# Design review: a nanobody against a Corynebacterium DUF3239 protein

The target is a DUF3239 domain-containing protein from Corynebacterium.

Target sequence: MGKTQQLYDSHPLAPAVITENTGTTVTLTALVNTNVDPALPPRWGVTSLVVKPIPNTGDKIGTRVPVTAVGAQRSTHDKNHWQTITPMPIAWATPDEDVIATARKSVPQEQWHVLDKARKKDAVIQDSKNSLVLI

Starting nanobody, numbered sequentially along the chain: QVQLVETGGGLVQPGGSLKLSCAASGSISSMIVVGWYRQAPGKQRELVATMTRKGNTNSEDSVKGRFTISRDNAKNTVYLQMNSLKPEDTAVYYCNADESEYGLEDYWGQGTQVTVSS

Here is the predicted structure of the unmutated complex.
Amino acid sequence: MGKTQQLYDSHPLAPAVITENTGTTVTLTALVNTNVDPALPPRWGVTSLVVKPIPNTGDKIGTRVPVTAVGAQRSTHDKNHWQTITPMPIAWATPDEDVIATARKSVPQEQWHVLDKARKKDAVIQDSKNSLVLI
Amino acid sequence: QVQLVETGGGLVQPGGSLKLSCAASGSISSMIVVGWYRQAPGKQRELVATMTRKGNTNSEDSVKGRFTISRDNAKNTVYLQMNSLKPEDTAVYYCNADESEYGLEDYWGQGTQVTVSS
């Protein structure tokens, strides 16, 4: 049984990057699929979480952080879409650098590129702290 | 700055074997993870296999049991042994190495073509 695959069976793997660093907190900005049904073509959104420095993870802006995208609340207007999604770093669940590095490589490369383009606009980073920002 | 160069691609019949090599201009023993990706015409680049610095390997389901990633740190070379090749394995194969334990930068080779055809 693959350790990385089992972790992702219940919550989708997603790309995140550190987009801000205050010295005591970092901002984790993630690309997430807002469709509740993962079989549909993805409907991309961005969400950001301000957290303490993540264990076993660098803190430089641009650091790629693999996360699980945990849907928390469906949209009250359209139940086919998540209203909130929490990006939870793989590193919160394990100190194993092999699991973390494998997860980072398992995120499709296209998703890293989509996130990199979206995060170039500071408004996307700031707005995504309060709600999902559709892109 | 590390350069990666893939070799070993070519034309092979279904059921055949190829061994790809990826020579690095720097030390691969310091790479957190090395791996192989492939891109077939009209498709997105997909992960094929990875090997971490500790030697743990992972392969995608479609190649599991047929492809084996390995490396020789003394030669700064990563390998992909491909057995029981199918036409669906036809693609450009890319070597990838991630030097930063924080995921800031990785390195890509230019790719080598593998064609599986009668």

All structures and binding effects here are computed estimates that await experimental confirmation.

## 1. G103N

The G103N candidate is predicted to bind far less strongly than its parent, the starting design. Binder Gly103, in CDR3, only grazes target Gly62 and Arg64, and with asparagine there no reliable complex emerges. The loop may depend on glycine's small size or backbone freedom.

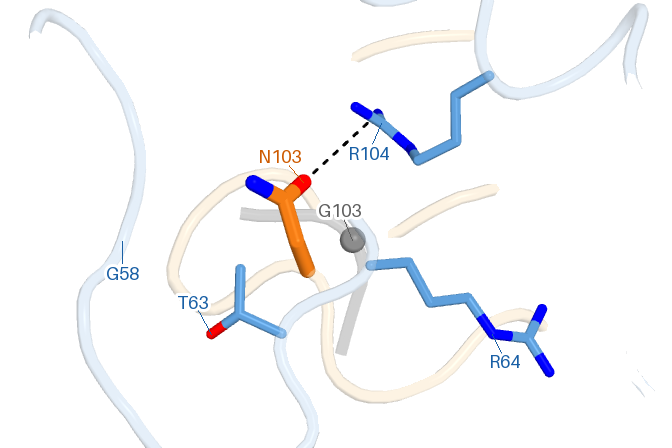
G103N near target Gly58, Thr63, Arg64 and Arg104, with the old side chain gray, the new one orange and target residues blue. Dashes in these pictures mark polar contacts in a single prediction; the text follows the consensus of the predictions, so the two can differ.

## 2. E101P

E101P probably leaves the binder holding the target more tightly. In CDR3, Glu101 has no stable contact, whereas proline rests against Glu97 and Ile100 of the target helix and makes a backbone hydrogen bond to Arg104. The pose shifts: binder Lys54 gains a salt bridge to target Asp96, and binder Tyr102 reaches target Asn56 and Thr63, while binder Tyr37 releases target Gln109. Removing a negative charge near Glu97 may help, as may stiffening the loop. This candidate becomes the parent.

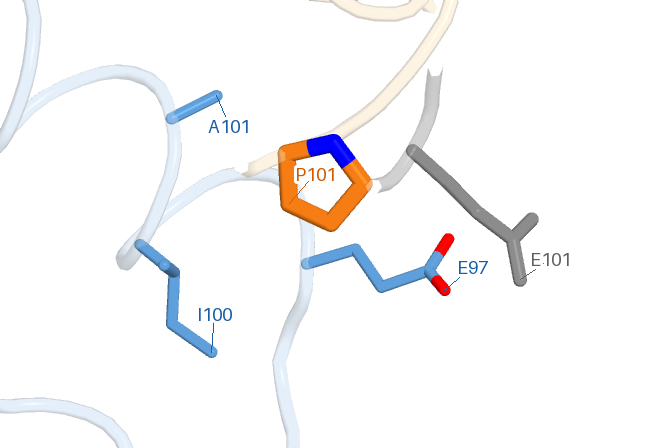
E101P with target Glu97, Ile100 and Ala101, the old binder laid onto the new pose.

## 3. V33I

With V33I, the modelled interaction is favoured. Binder Val33, in CDR1, lies against target Ala101 and Lys105; isoleucine keeps these and also touches Thr102. Its extra carbon plausibly fills space along the helix while preserving valine's branching next to the backbone. The swap is carried forward.

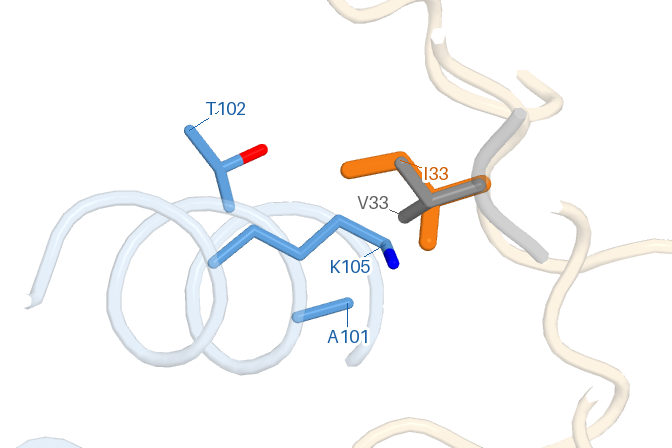
V33I with target Ala101, Thr102 and Lys105.

## 4. P101T

P101T retains about the parent's predicted affinity. Threonine gives up proline's contacts with target Glu97, Ile100 and Arg104, but binder Tyr37 regains target Gln109 and binder Asn56 hydrogen-bonds to target Asp98. These gains may compensate, and proline's own contacts appear dispensable. The parent keeps Pro101.

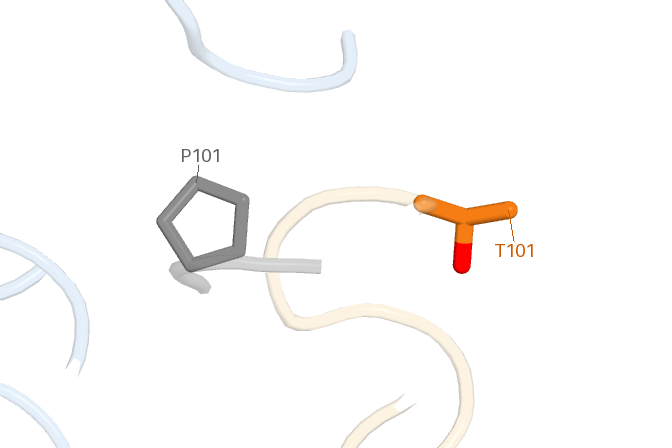
P101T, the old binder laid onto the new pose, with no target residue close enough to draw.

## 5. K54F

K54F greatly weakens predicted affinity. Binder Lys54, in CDR2, forms a salt bridge with target Asp96 and a backbone hydrogen bond to target Asp98. Phenylalanine still leans on Asp98 but loses the polar bonds, and binder Tyr102 slips off target Thr63 and Val65. An uncharged ring seems a poor partner for this acidic patch.

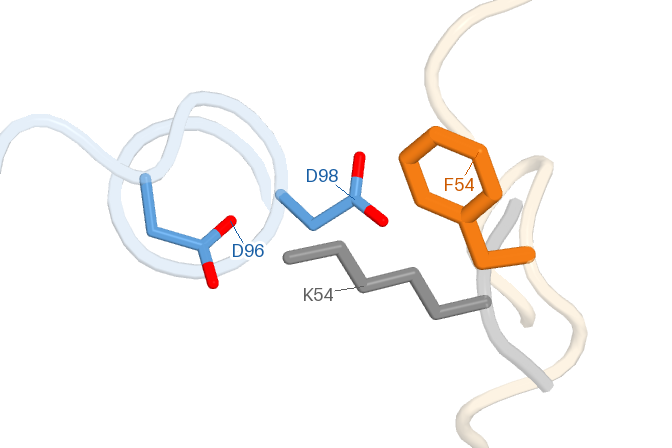
K54F with target Asp96 and Asp98.

## 6. Y102Q

Y102Q hardly moves predicted binding. Binder Tyr102, in CDR3, spreads across target Asn56, Thr57, Thr63, Val65, Pro66 and Ile100, while glutamine meets only Gly58. The pose shifts, and new hydrogen bonds from binder Tyr37 to target Gln109 and binder Asn56 to target Asp98 may offset the lost packing. Tyrosine stays.

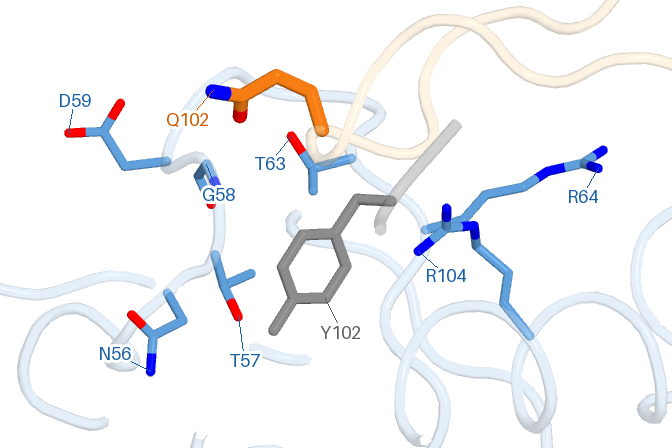
Y102Q with target Asn56, Thr57, Gly58, Thr63 and Arg64.

## 7. I33L

The I33L candidate is expected to bind much less strongly than the parent. Binder Ile33 fits against target Ala101, Thr102 and Lys105, but leucine yields no trustworthy pose. Since these side chains are equal in size and similarly hydrophobic, shape is the likely cause: leucine branches one carbon farther out than valine or isoleucine.

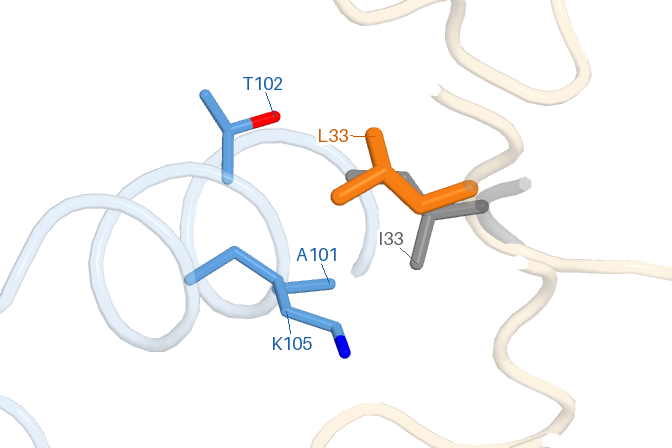
I33L with target Ala101, Thr102 and Lys105.

## 8. Y102I

Y102I probably loosens the binder's hold. Like glutamine, isoleucine trades tyrosine's broad footprint for target Gly58 alone, and binder Pro101 loses target Ile100. Hydrophobicity by itself evidently does not replace the ring. The contacts do not explain why glutamine fares better.

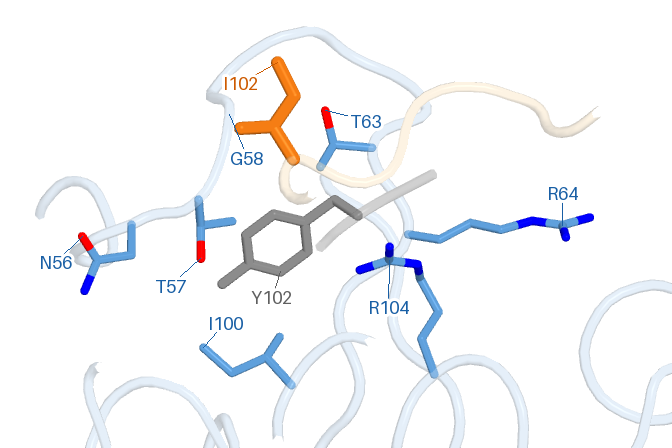
Y102I with target Asn56, Thr57, Gly58, Thr63 and Ile100.

## 9. L104Y

Under L104Y, the computed interaction is disfavoured. Binder Leu104, in CDR3, sits against Thr57 in a target loop, whereas tyrosine merely brushes target Asn56. The larger, flatter side chain apparently cannot settle where leucine does.

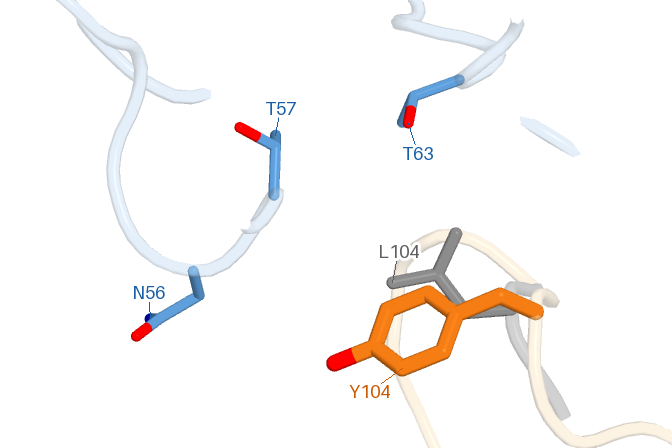
L104Y with target Asn56, Thr57 and Thr63.

## 10. D98I

Predicted affinity is roughly retained with D98I. Binder Asp98, in CDR3, forms salt bridges with target Arg104 and Lys105. Isoleucine packs against the same residues, presumably along their hydrocarbon stems. Elsewhere, binder Tyr37 gains a hydrogen bond to target Gln109, and binder Arg53 loses its salt bridge to target Glu97. A negative charge thus appears optional at position 98, though the parent keeps it.

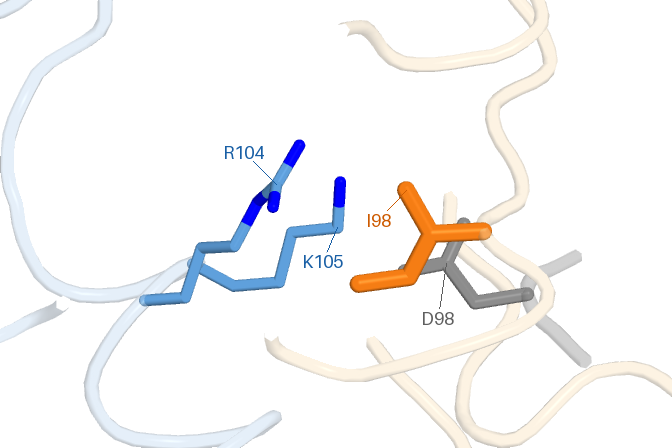
D98I with target Arg104 and Lys105.

## 11. G103W

G103W weakens predicted affinity. Binder Gly103 now skims target Arg104, and tryptophan, for all its bulk, only skims Lys60. The pose shifts, taking binder Pro101 off target Glu97 and Ile100, and binder Tyr102 off Thr63. Together with G103N, this suggests that glycine serves the loop's shape.

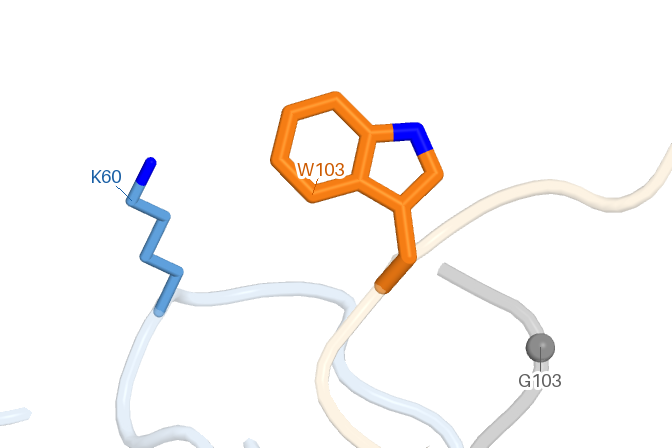
G103W with target Lys60, the old binder laid onto the new pose.

## 12. D98W

D98W severely impairs modelled binding. The pairing of binder Asp98 with target Arg104 and Lys105 gives way to a complex too uncertain to interpret. As isoleucine is tolerated, tryptophan's bulk is a likelier cause than the missing charge.

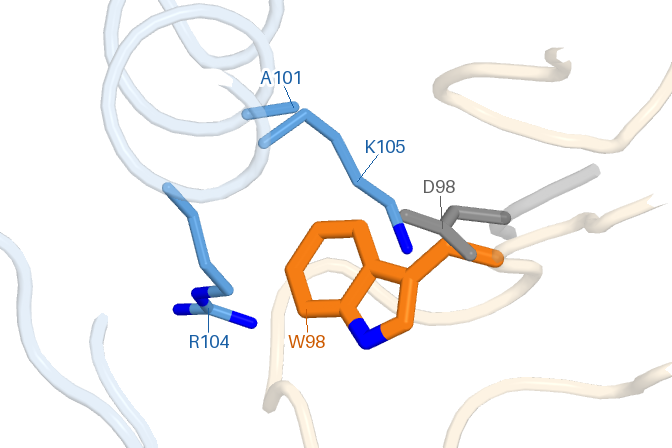
D98W with target Ala101, Arg104 and Lys105.

## 13. S100G

The S100G candidate is predicted to bind more strongly than the parent. Serine and glycine at this CDR3 position both make only glancing contact with target Arg104, so the contacts offer no explanation. Glycine may let the backbone turn more easily just before binder Pro101. This candidate is the new parent.

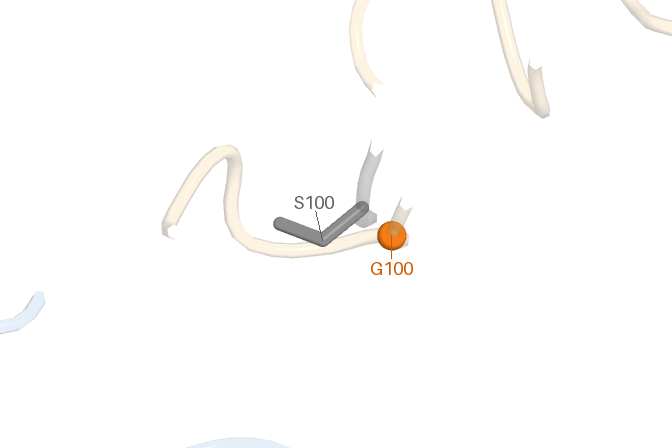
S100G, with no target residue close enough to draw.

## 14. I32K

I32K probably leaves the binder holding far less tightly. Binder Ile32, in CDR1, rests on target Glu97, and lysine turns that contact into a salt bridge. However, binder Pro101 loses Glu97, binder Leu47 leaves target Lys105, and binder Lys54 drops its backbone hydrogen bond to target Asp98. The new charge pair seems not to repay the disruption around it.

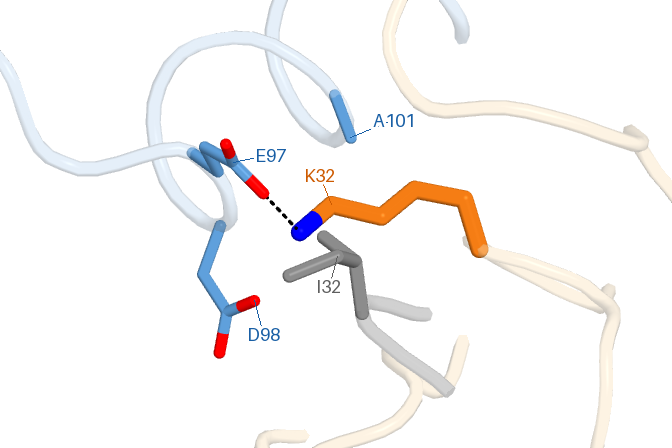
I32K with target Glu97, Asp98 and Ala101.

## 15. P101E

Under P101E, which restores the starting residue, the modelled interaction is disfavoured. Proline's contacts with target Glu97, Ile100 and Arg104 vanish, and glutamate finds no lasting partner. The pose shifts, and binder Tyr102 leaves target Val65 and Pro66. Threonine was tolerated without proline's contacts, so glutamate's charge or length may be the liability.

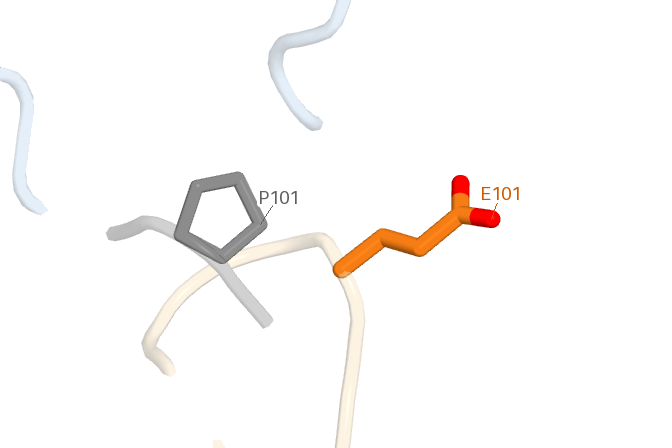
P101E, the old binder laid onto the new pose, with no target residue close enough to draw.

## 16. T52N

Predicted affinity falls sharply with T52N. Binder Thr52, in CDR2, both touches and hydrogen-bonds to target Asp98. Asparagine keeps the touch but not the bond, and the backbone hydrogen bond from binder Lys54 to the same aspartate also goes. Threonine's short reach probably places its hydroxyl where the longer amide cannot substitute.

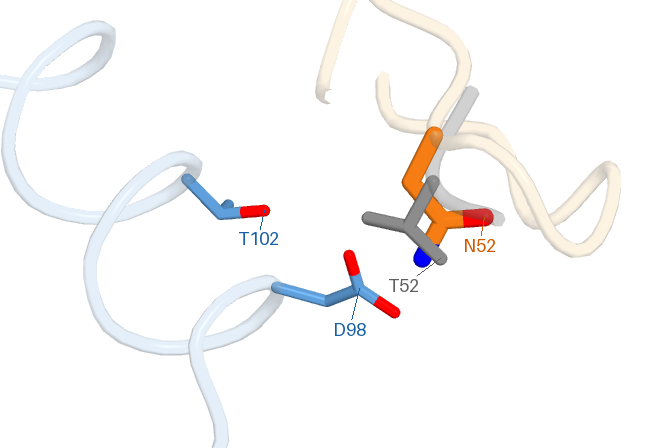
T52N with target Asp98 and Thr102.

## 17. D98K

D98K greatly weakens predicted affinity. Binder Asp98 complements target Arg104 and Lys105, whereas lysine produces no dependable pose. Placing a long, positive side chain against these positive residues plausibly causes repulsion.

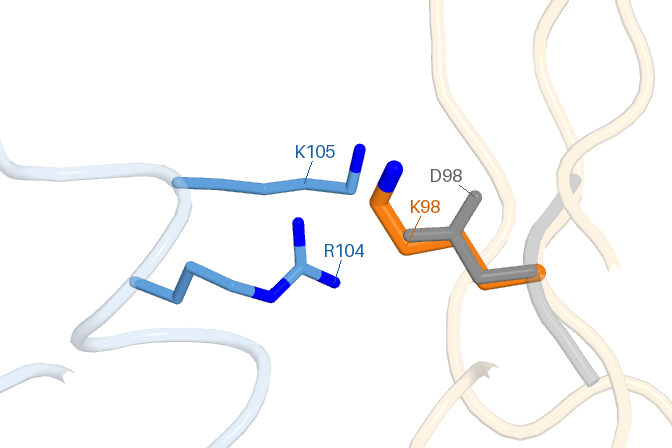
D98K with target Arg104 and Lys105, the variant laid onto the earlier design's pose.

## The best design

The best design is candidate 13, which combines V33I, S100G and E101P. It is predicted to bind far better than the starting nanobody, and its interface is modelled with confidence.

Final sequence: QVQLVETGGGLVQPGGSLKLSCAASGSISSMIIVGWYRQAPGKQRELVATMTRKGNTNSEDSVKGRFTISRDNAKNTVYLQMNSLKPEDTAVYYCNADEGPYGLEDYWGQGTQVTVSS

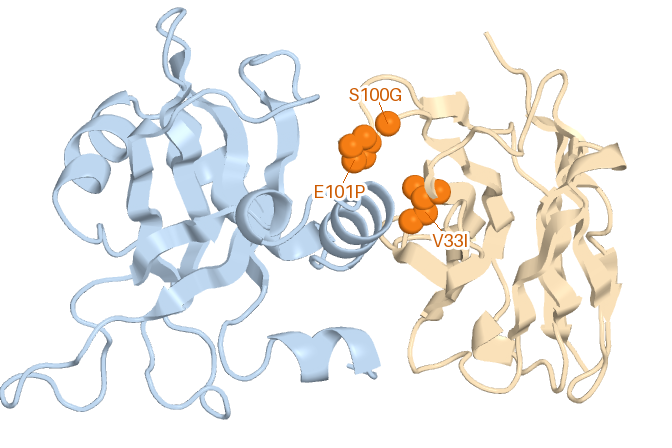
The whole final complex, with the target pale blue, the binder pale orange and side chains that differ from the start as orange spheres.

## What this target wants

The predictions favour a binder that follows the target helix from Glu97 to Lys105. At its acidic end, they favour Thr52 hydrogen-bonding to target Asp98, Lys54 pairing with target Asp96, and Ile32 resting on target Glu97. Along the helix, binder position 33 does best with isoleucine against Ala101 and Lys105. At the basic end, binder Tyr37 and Asn96 hydrogen-bond to target Lys105, while binder position 98 accepts aspartate or isoleucine against Arg104 and Lys105.

In CDR3, the predictions favour glycine at 100 and 103, proline or threonine at 101, and leucine at 104. Tyr102 covers the neighbouring target loop and strand, although glutamine does about as well.

They disfavour lysine at binder position 32, leucine at 33, asparagine at 52, phenylalanine at 54, tryptophan or lysine at 98, glutamate at 101, isoleucine at 102, asparagine or tryptophan at 103, and tyrosine at 104. Across these candidates, small adjustments of fit and loop shape do more for predicted binding than added bulk or charge.